Design review of a minibinder against an F420-dependent oxidoreductase

The target was a TIGR03560 family F420-dependent LLM class oxidoreductase from a Deltaproteobacteria bacterium.

Target sequence: MPAPALRFGIQTPQEGVSYEAIAAHWSEADALGFDSVWLDDHFYPIVRPHAEPQMEGWTLLAALARETRRIGIGILVSCNSYRSPALVAKMAATVDVLSGGRLIHGMGAGWHQGEYEGYGYDFPSVGERLRQLDEALRVQRLLWTEERSSFEGRYYRLREAICNPKPVQRPHPPILIGGGGERVLLRLVARHANVWNNGGTVGEFRQKLDVLRRHCEAEGRAYAAIEKSWFGSVILDADADRAAKRLERTAAAWGTTPAEMAGRALAGTPEQVVERVREYVAVGVTSFIGMFGRVDDLRSTRLFAERVLPAFR

Starting binder sequence: MDDIELEFNKLLRQINELAEQGDYEGIKKVMRKIFKLLLKNDGDMSQPIMFQLMQEAEDILEEMEE

Predicted starting complex, target first:
Amino acid sequence: MPAPALRFGIQTPQEGVSYEAIAAHWSEADALGFDSVWLDDHFYPIVRPHAEPQMEGWTLLAALARETRRIGIGILVSCNSYRSPALVAKMAATVDVLSGGRLIHGMGAGWHQGEYEGYGYDFPSVGERLRQLDEALRVQRLLWTEERSSFEGRYYRLREAICNPKPVQRPHPPILIGGGGERVLLRLVARHANVWNNGGTVGEFRQKLDVLRRHCEAEGRAYAAIEKSWFGSVILDADADRAAKRLERTAAAWGTTPAEMAGRALAGTPEQVVERVREYVAVGVTSFIGMFGRVDDLRSTRLFAERVLPAFR
Amino acid sequence: MDDIELEFNKLLRQINELAEQGDYEGIKKVMRKIFKLLLKNDGDMSQPIMFQLMQEAEDILEEMEE
Repeated sequence: MPAPALRFGIQTPQEGVSYEAIAAHWSEADALGFDSVWLDDHFYPIVRPHAEPQMEGWTLLAALARETRRIGIGILVSCNSYRSPALVAKMAATVDVLSGGRLIHGMGAGWHQGEYEGYGYDFPSVGERLRQLDEALRVQRLLWTEERSSFEGRYYRLREAICNPKPVQRPHPPILIGGGGERVLLRLVARHANVWNNGGTVGEFRQKLDVLRRHCEAEGRAYAAIEKSWFGSVILDADADRAAKRLERTAAAWGTTPAEMAGRALAGTPEQVVERVREYVAVGVTSFIGMFGRVDDLRSTRLFAERVLPAFR
Repeated sequence: MDDIELEFNKLLRQINELAEQGDYEGIKKVMRKIFKLLLKNDGDMSQPIMFQLMQEAEDILEEMEE
């Protein structure tokens, strides 16, 4: 194949919304031909008051697995600190079975000190959390691939553990790692990931992809084996004036220029978004996971499917 | 590393307090500080955190302008 197929996904909000609203959006994305849909992993809304509801991500994902038929599903990303890695391997295998082999296993080191404190977790250094993530992924691969597993690590231990059923996907569900730390996180991407997900400008991706190549060489891993995935806002409108006004409003709200914001988003008319996607593809990005706004408003999702997806199919 | 993460979490607690008070202009000011902090310090957590904040912030900013 001269060019790799591009993949497009959606992360939907969970704060303050009903199950039915999320399920409807996921079902629509499935029917419209998107490649993946995603939850986050937080106990609280990040900005809205903590008293507002946010359903637990893995439980919610299991229910949503049964609401969809074709589309890949996952958590972008599961916080390693919140659950035993062995339990997560078991939950992931279960979701992969329930979905008929559609789980994409997204993992990260965590960052939300308020959630850790609220739920009674220690909040160790980012370096410590990254070392824990490394061991966690090794534990999970063992449980998915071995009939019986033993492991003795600094943080985690298995003693003749059996994880059945195994995932449907072989050798296991694709592992996605999210984040951009160049020394340690990108090394873990090179070591463990089928997908690397991060945000940023085209220039920032070019620079970090060079770093990832060096880690792949050091780890003995083929750079091409890792899908490079972008994450960010989709600021899409069919009308050029409204698209420009939305971009200006967003940039002003963040205290930056429209040009700076446009470099970090898929913003504009469908034609402008198609061109932005091509710019990322030119540096090696082949996956795009977007945030399309309010979960109960399907207009941007439908417009993207109608006017952007066909350019890459 | 720990200093940037500690500063980010301090600012996030301020946002949470302002949200309980319904002080949306205050939230906007603190979010601009977070945006600058994370852009200037392109570390392990900056990009995923920033995009999740942007999603929730856009909802709030739309409410303020309605």

All structures and effects on binding described here were predicted computationally, not measured.

The first variant, I15V/L53F, left computed binding about level with the starting design, which remained the reference. Binder position 15 still touched target V47 with its shorter side chain, while F53 kept the leucine's contacts with target I46 and W254 and also reached V47. Together, these hydrophobic swaps were tolerated.

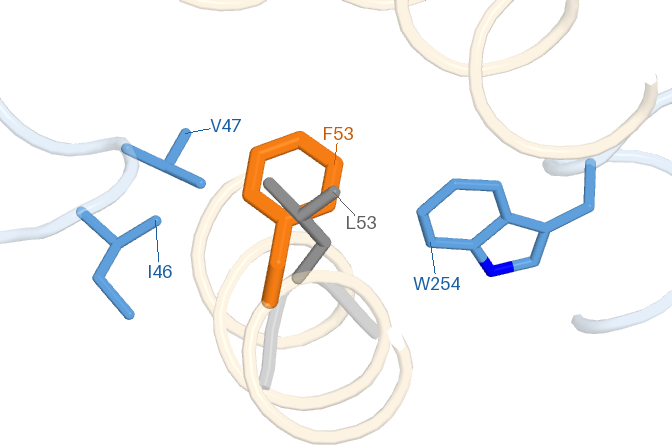
L53F beside target I46, V47 and W254, with the old side chain gray, the new one orange and target residues blue. These views use one predicted model apiece and draw its polar contacts as dashes; the text counts only contacts that most of the models share.

With F51M, computed binding went up, and this variant became the reference. In the binder's third helix, F51 had rested against target F231, G232 and M291; methionine kept the first two contacts. A slimmer, flexible side chain may fit against these strands more easily than a rigid ring, though the contacts alone did not explain the gain.

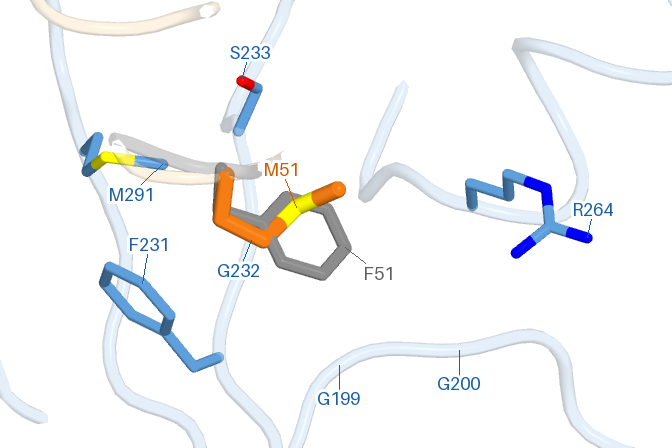
F51M with target F231, G232, R264 and M291.

N9V/Q47P was predicted to impair binding severely. Binder N9 had hydrogen-bonded to the backbone of target W111 and Q113, and binder Q47 to target R264 and the G200 backbone. The variant could not be placed reliably on the target. Neither new side chain can form those bonds, and proline may also have disturbed the third helix, but the two effects were not separated.

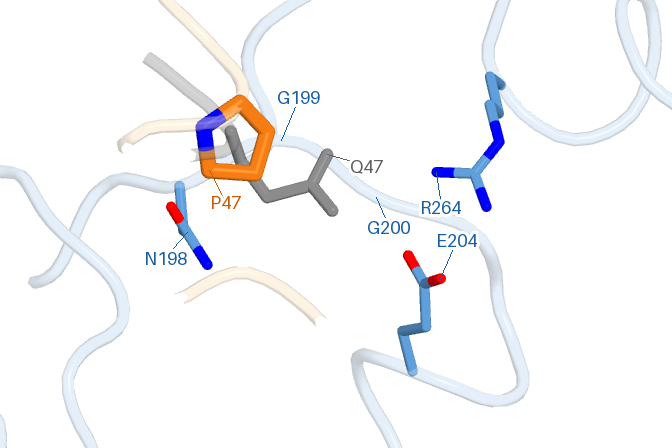
Q47P with target N198, G199, G200 and R264.

Q52R made no appreciable difference to computed binding. This third-helix position traded a hydrogen bond to target Q11 for salt bridges with target E15 and D40, while staying against I46. The cost of taking charges out of water may have offset the new pairing, and Q52 was retained.

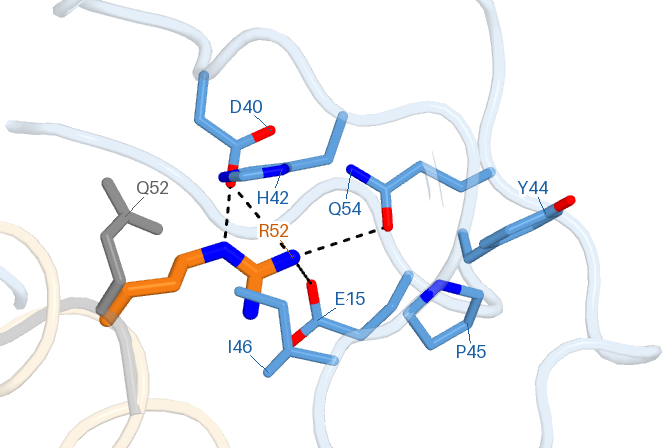
Q52R with target E15, D40 and I46.

Computed binding went down with E5L. In the binder's first helix, E5 had lain against target F123 and formed a salt bridge with R129. Leucine gave up both for contact with target W111, which apparently did not make up for the lost charge pair.

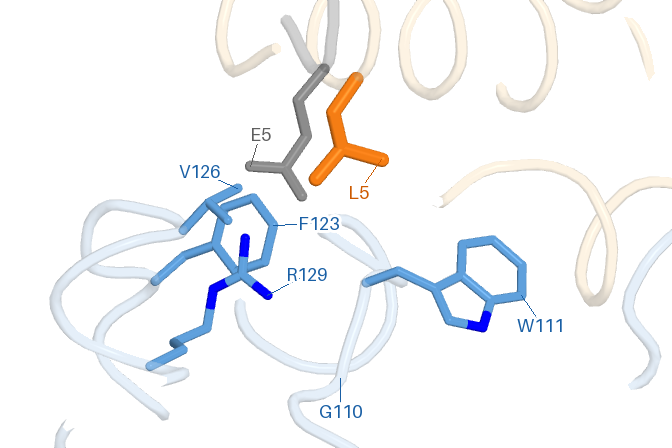
E5L with target W111, F123 and R129.

A19F, further along that helix, was predicted to impair binding. Alanine had touched only target P49, whereas phenylalanine spread across V47, R48 and P49. Meanwhile, binder N16 and R32 lost hydrogen bonds to target H50 and the A253 backbone, respectively, suggesting that the ring pushed the binder out of position.

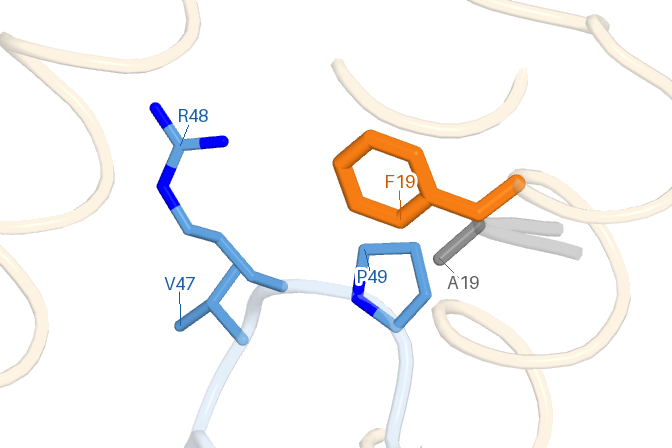
A19F beside target V47, R48 and P49.

For K28E/M51F, computed binding fell sharply. Binder K28, in the second helix, had only grazed target A253, and glutamate sat more firmly against it. The restored F51 touched target G199 and R264 as well as F231 and G232. Undoing the earlier methionine swap probably contributed, but the charge reversal at 28 was never tested alone.

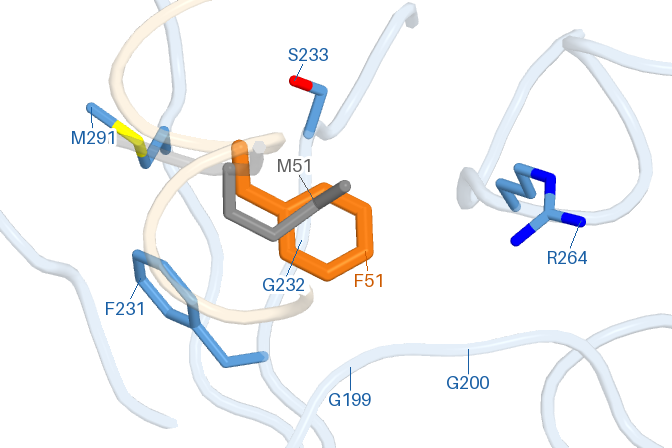
M51F with target G199, F231, G232 and R264.

A19K was predicted to impair binding greatly. Where alanine had fitted against target P49, lysine left the binder without a dependable placement, so no new contacts could be read. As with phenylalanine, size was a plausible cause, perhaps compounded by repulsion from target R48.

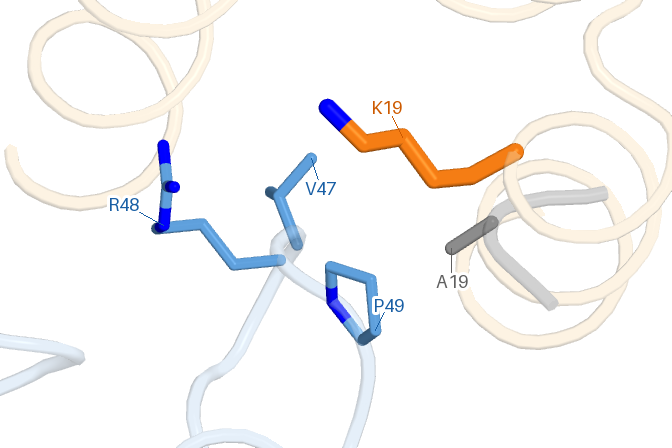
A19K beside target V47, R48 and P49.

M31Y/Q47H sent computed binding far down. In the second helix, Y31 kept the methionine's contact with target W254 and added V47. Binder H47 stayed by target G199 and G200 but lacked the glutamine's hydrogen bonds to the G200 backbone and R264, and binder D44 lost its backbone bond to target G180. Both variants that replaced Q47 thus fared badly, which hinted that its amide mattered, although each carried a second swap.

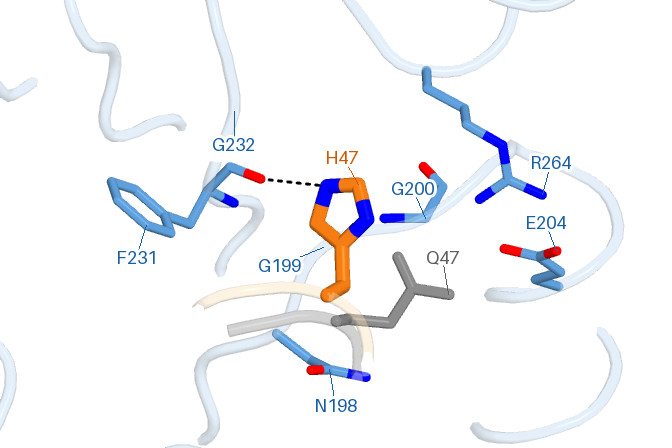
Q47H with target N198, G199, G200 and R264.

E56L/E65L was predicted to improve binding, and both swaps joined F51M in the new reference. Binder E56, in the third helix, had sat close to the acidic target residues E15 and D40. Leucine kept the contacts with target E15, I46 and V47 without bringing a negative charge. Binder L65 lost the glutamate's salt bridge to target R249 and found no lasting partner, while binder Q52 gained contacts with target F231 and M291. Relief of repulsion at 56 was the likeliest explanation, but neither swap was tried separately.

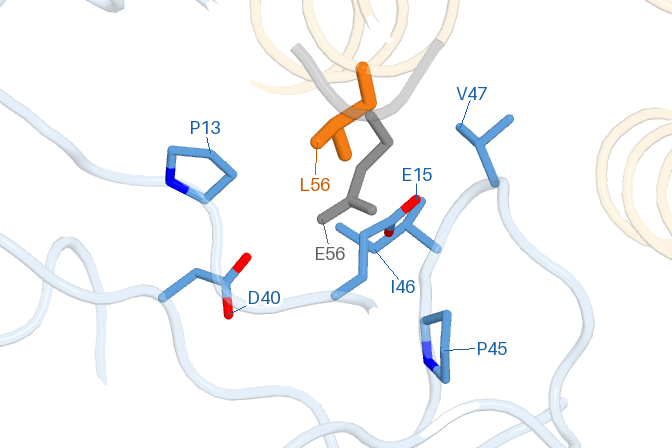
E56L with target E15, D40, I46 and V47.

After D44S, computed binding was essentially unchanged, and the reference stood. In the loop before the third helix, binder D44 had touched target V126, G181 and L185 and made a backbone hydrogen bond with G180. Serine held no consistent contact. New contacts elsewhere, including binder L12 against target I46 and W111, may have compensated.

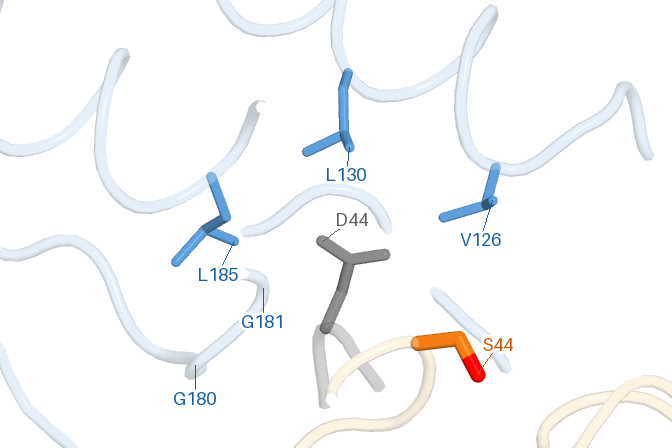
D44S with target V126, G180, G181 and L185.

L12A/M54V also left computed binding about where it was, and was not carried forward. Binder position 12 shifted its contact from target H112 to W111, while position 54 kept target W254 but lost M261. Binder L39 gained contacts with target E260 and R264, so the interface seemed able to settle around the two smaller side chains.

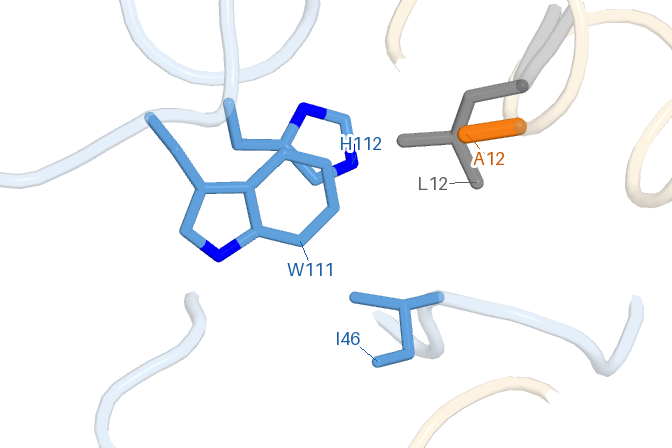
L12A with target I46, W111 and H112.

E62Q had little effect on predicted binding, so E62 stayed. This glutamate, late in the third helix, had only brushed target R249 and R294, and glutamine was similarly loose beside target R246 and R294. Its charge apparently counted for little at the edge of the interface.

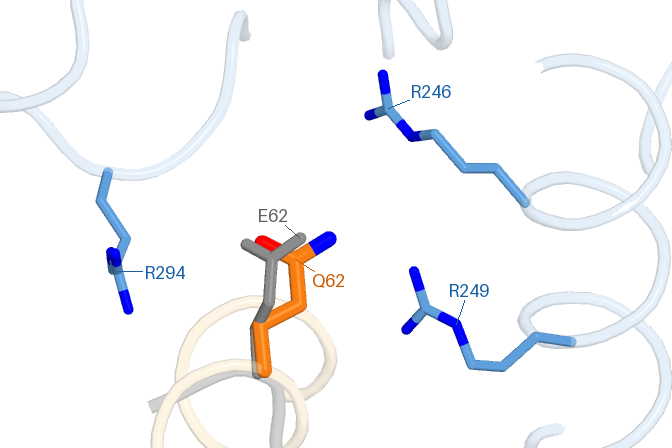
E62Q with target R246, R249 and R294.

With A19E, computed binding dropped steeply. Glutamate reached target R48 as well as P49, but binder I15 lost contact with target V47, and binder R32 lost its hydrogen bonds to the backbone of target A252 and A253. Aromatic, positive and negative replacements had all fared worse than alanine, pointing to limited room rather than a charge preference.

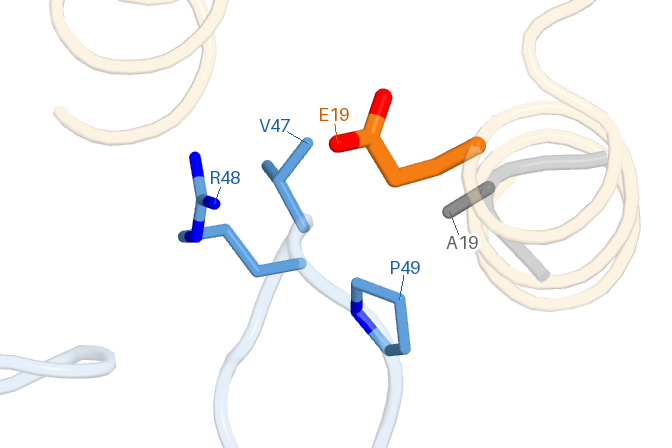
A19E beside target V47, R48 and P49.

The best design overall was F51M/E56L/E65L, with a confidently modelled interface and better computed binding than the start.

Final binder sequence: MDDIELEFNKLLRQINELAEQGDYEGIKKVMRKIFKLLLKNDGDMSQPIMMQLMQLAEDILEEMLE

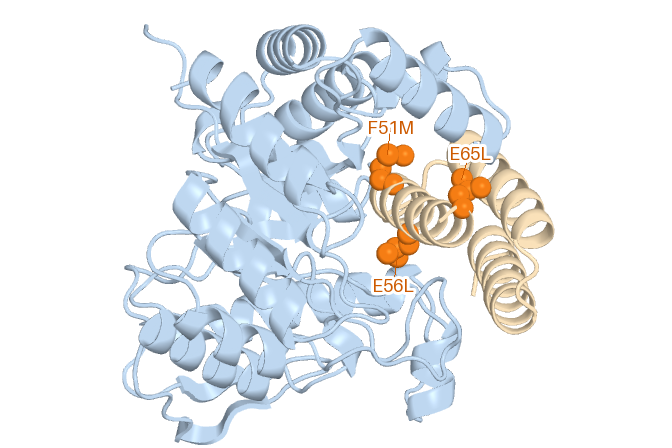
The final complex, with the target pale blue, the binder pale orange and the side chains that differ from the start as orange spheres.

Against this target, the predictions favored hydrophobic contacts framed by well-placed polar groups. In the final model, binder F8, M45 and I49 met target W111; binder M31, F35 and M54 met target W254; and binder I15, L56 and I60 covered the loop around target V47. Methionine was preferred to phenylalanine at binder position 51, and an uncharged, hydrophobic side chain probably suited position 56, near target E15 and D40. Among the binder's polar residues, the predictions supported keeping E5 opposite target R129 and, less certainly, the hydrogen-bonding amides N9 and Q47. Binder positions 12, 15, 44, 52, 53, 54 and 62 tolerated the swaps tried.

The clearest thing to avoid was a larger side chain in place of binder A19, against target P49. Extra contacts or salt bridges did not by themselves raise computed binding, and it fell in several variants that gained contacts while losing existing hydrogen bonds.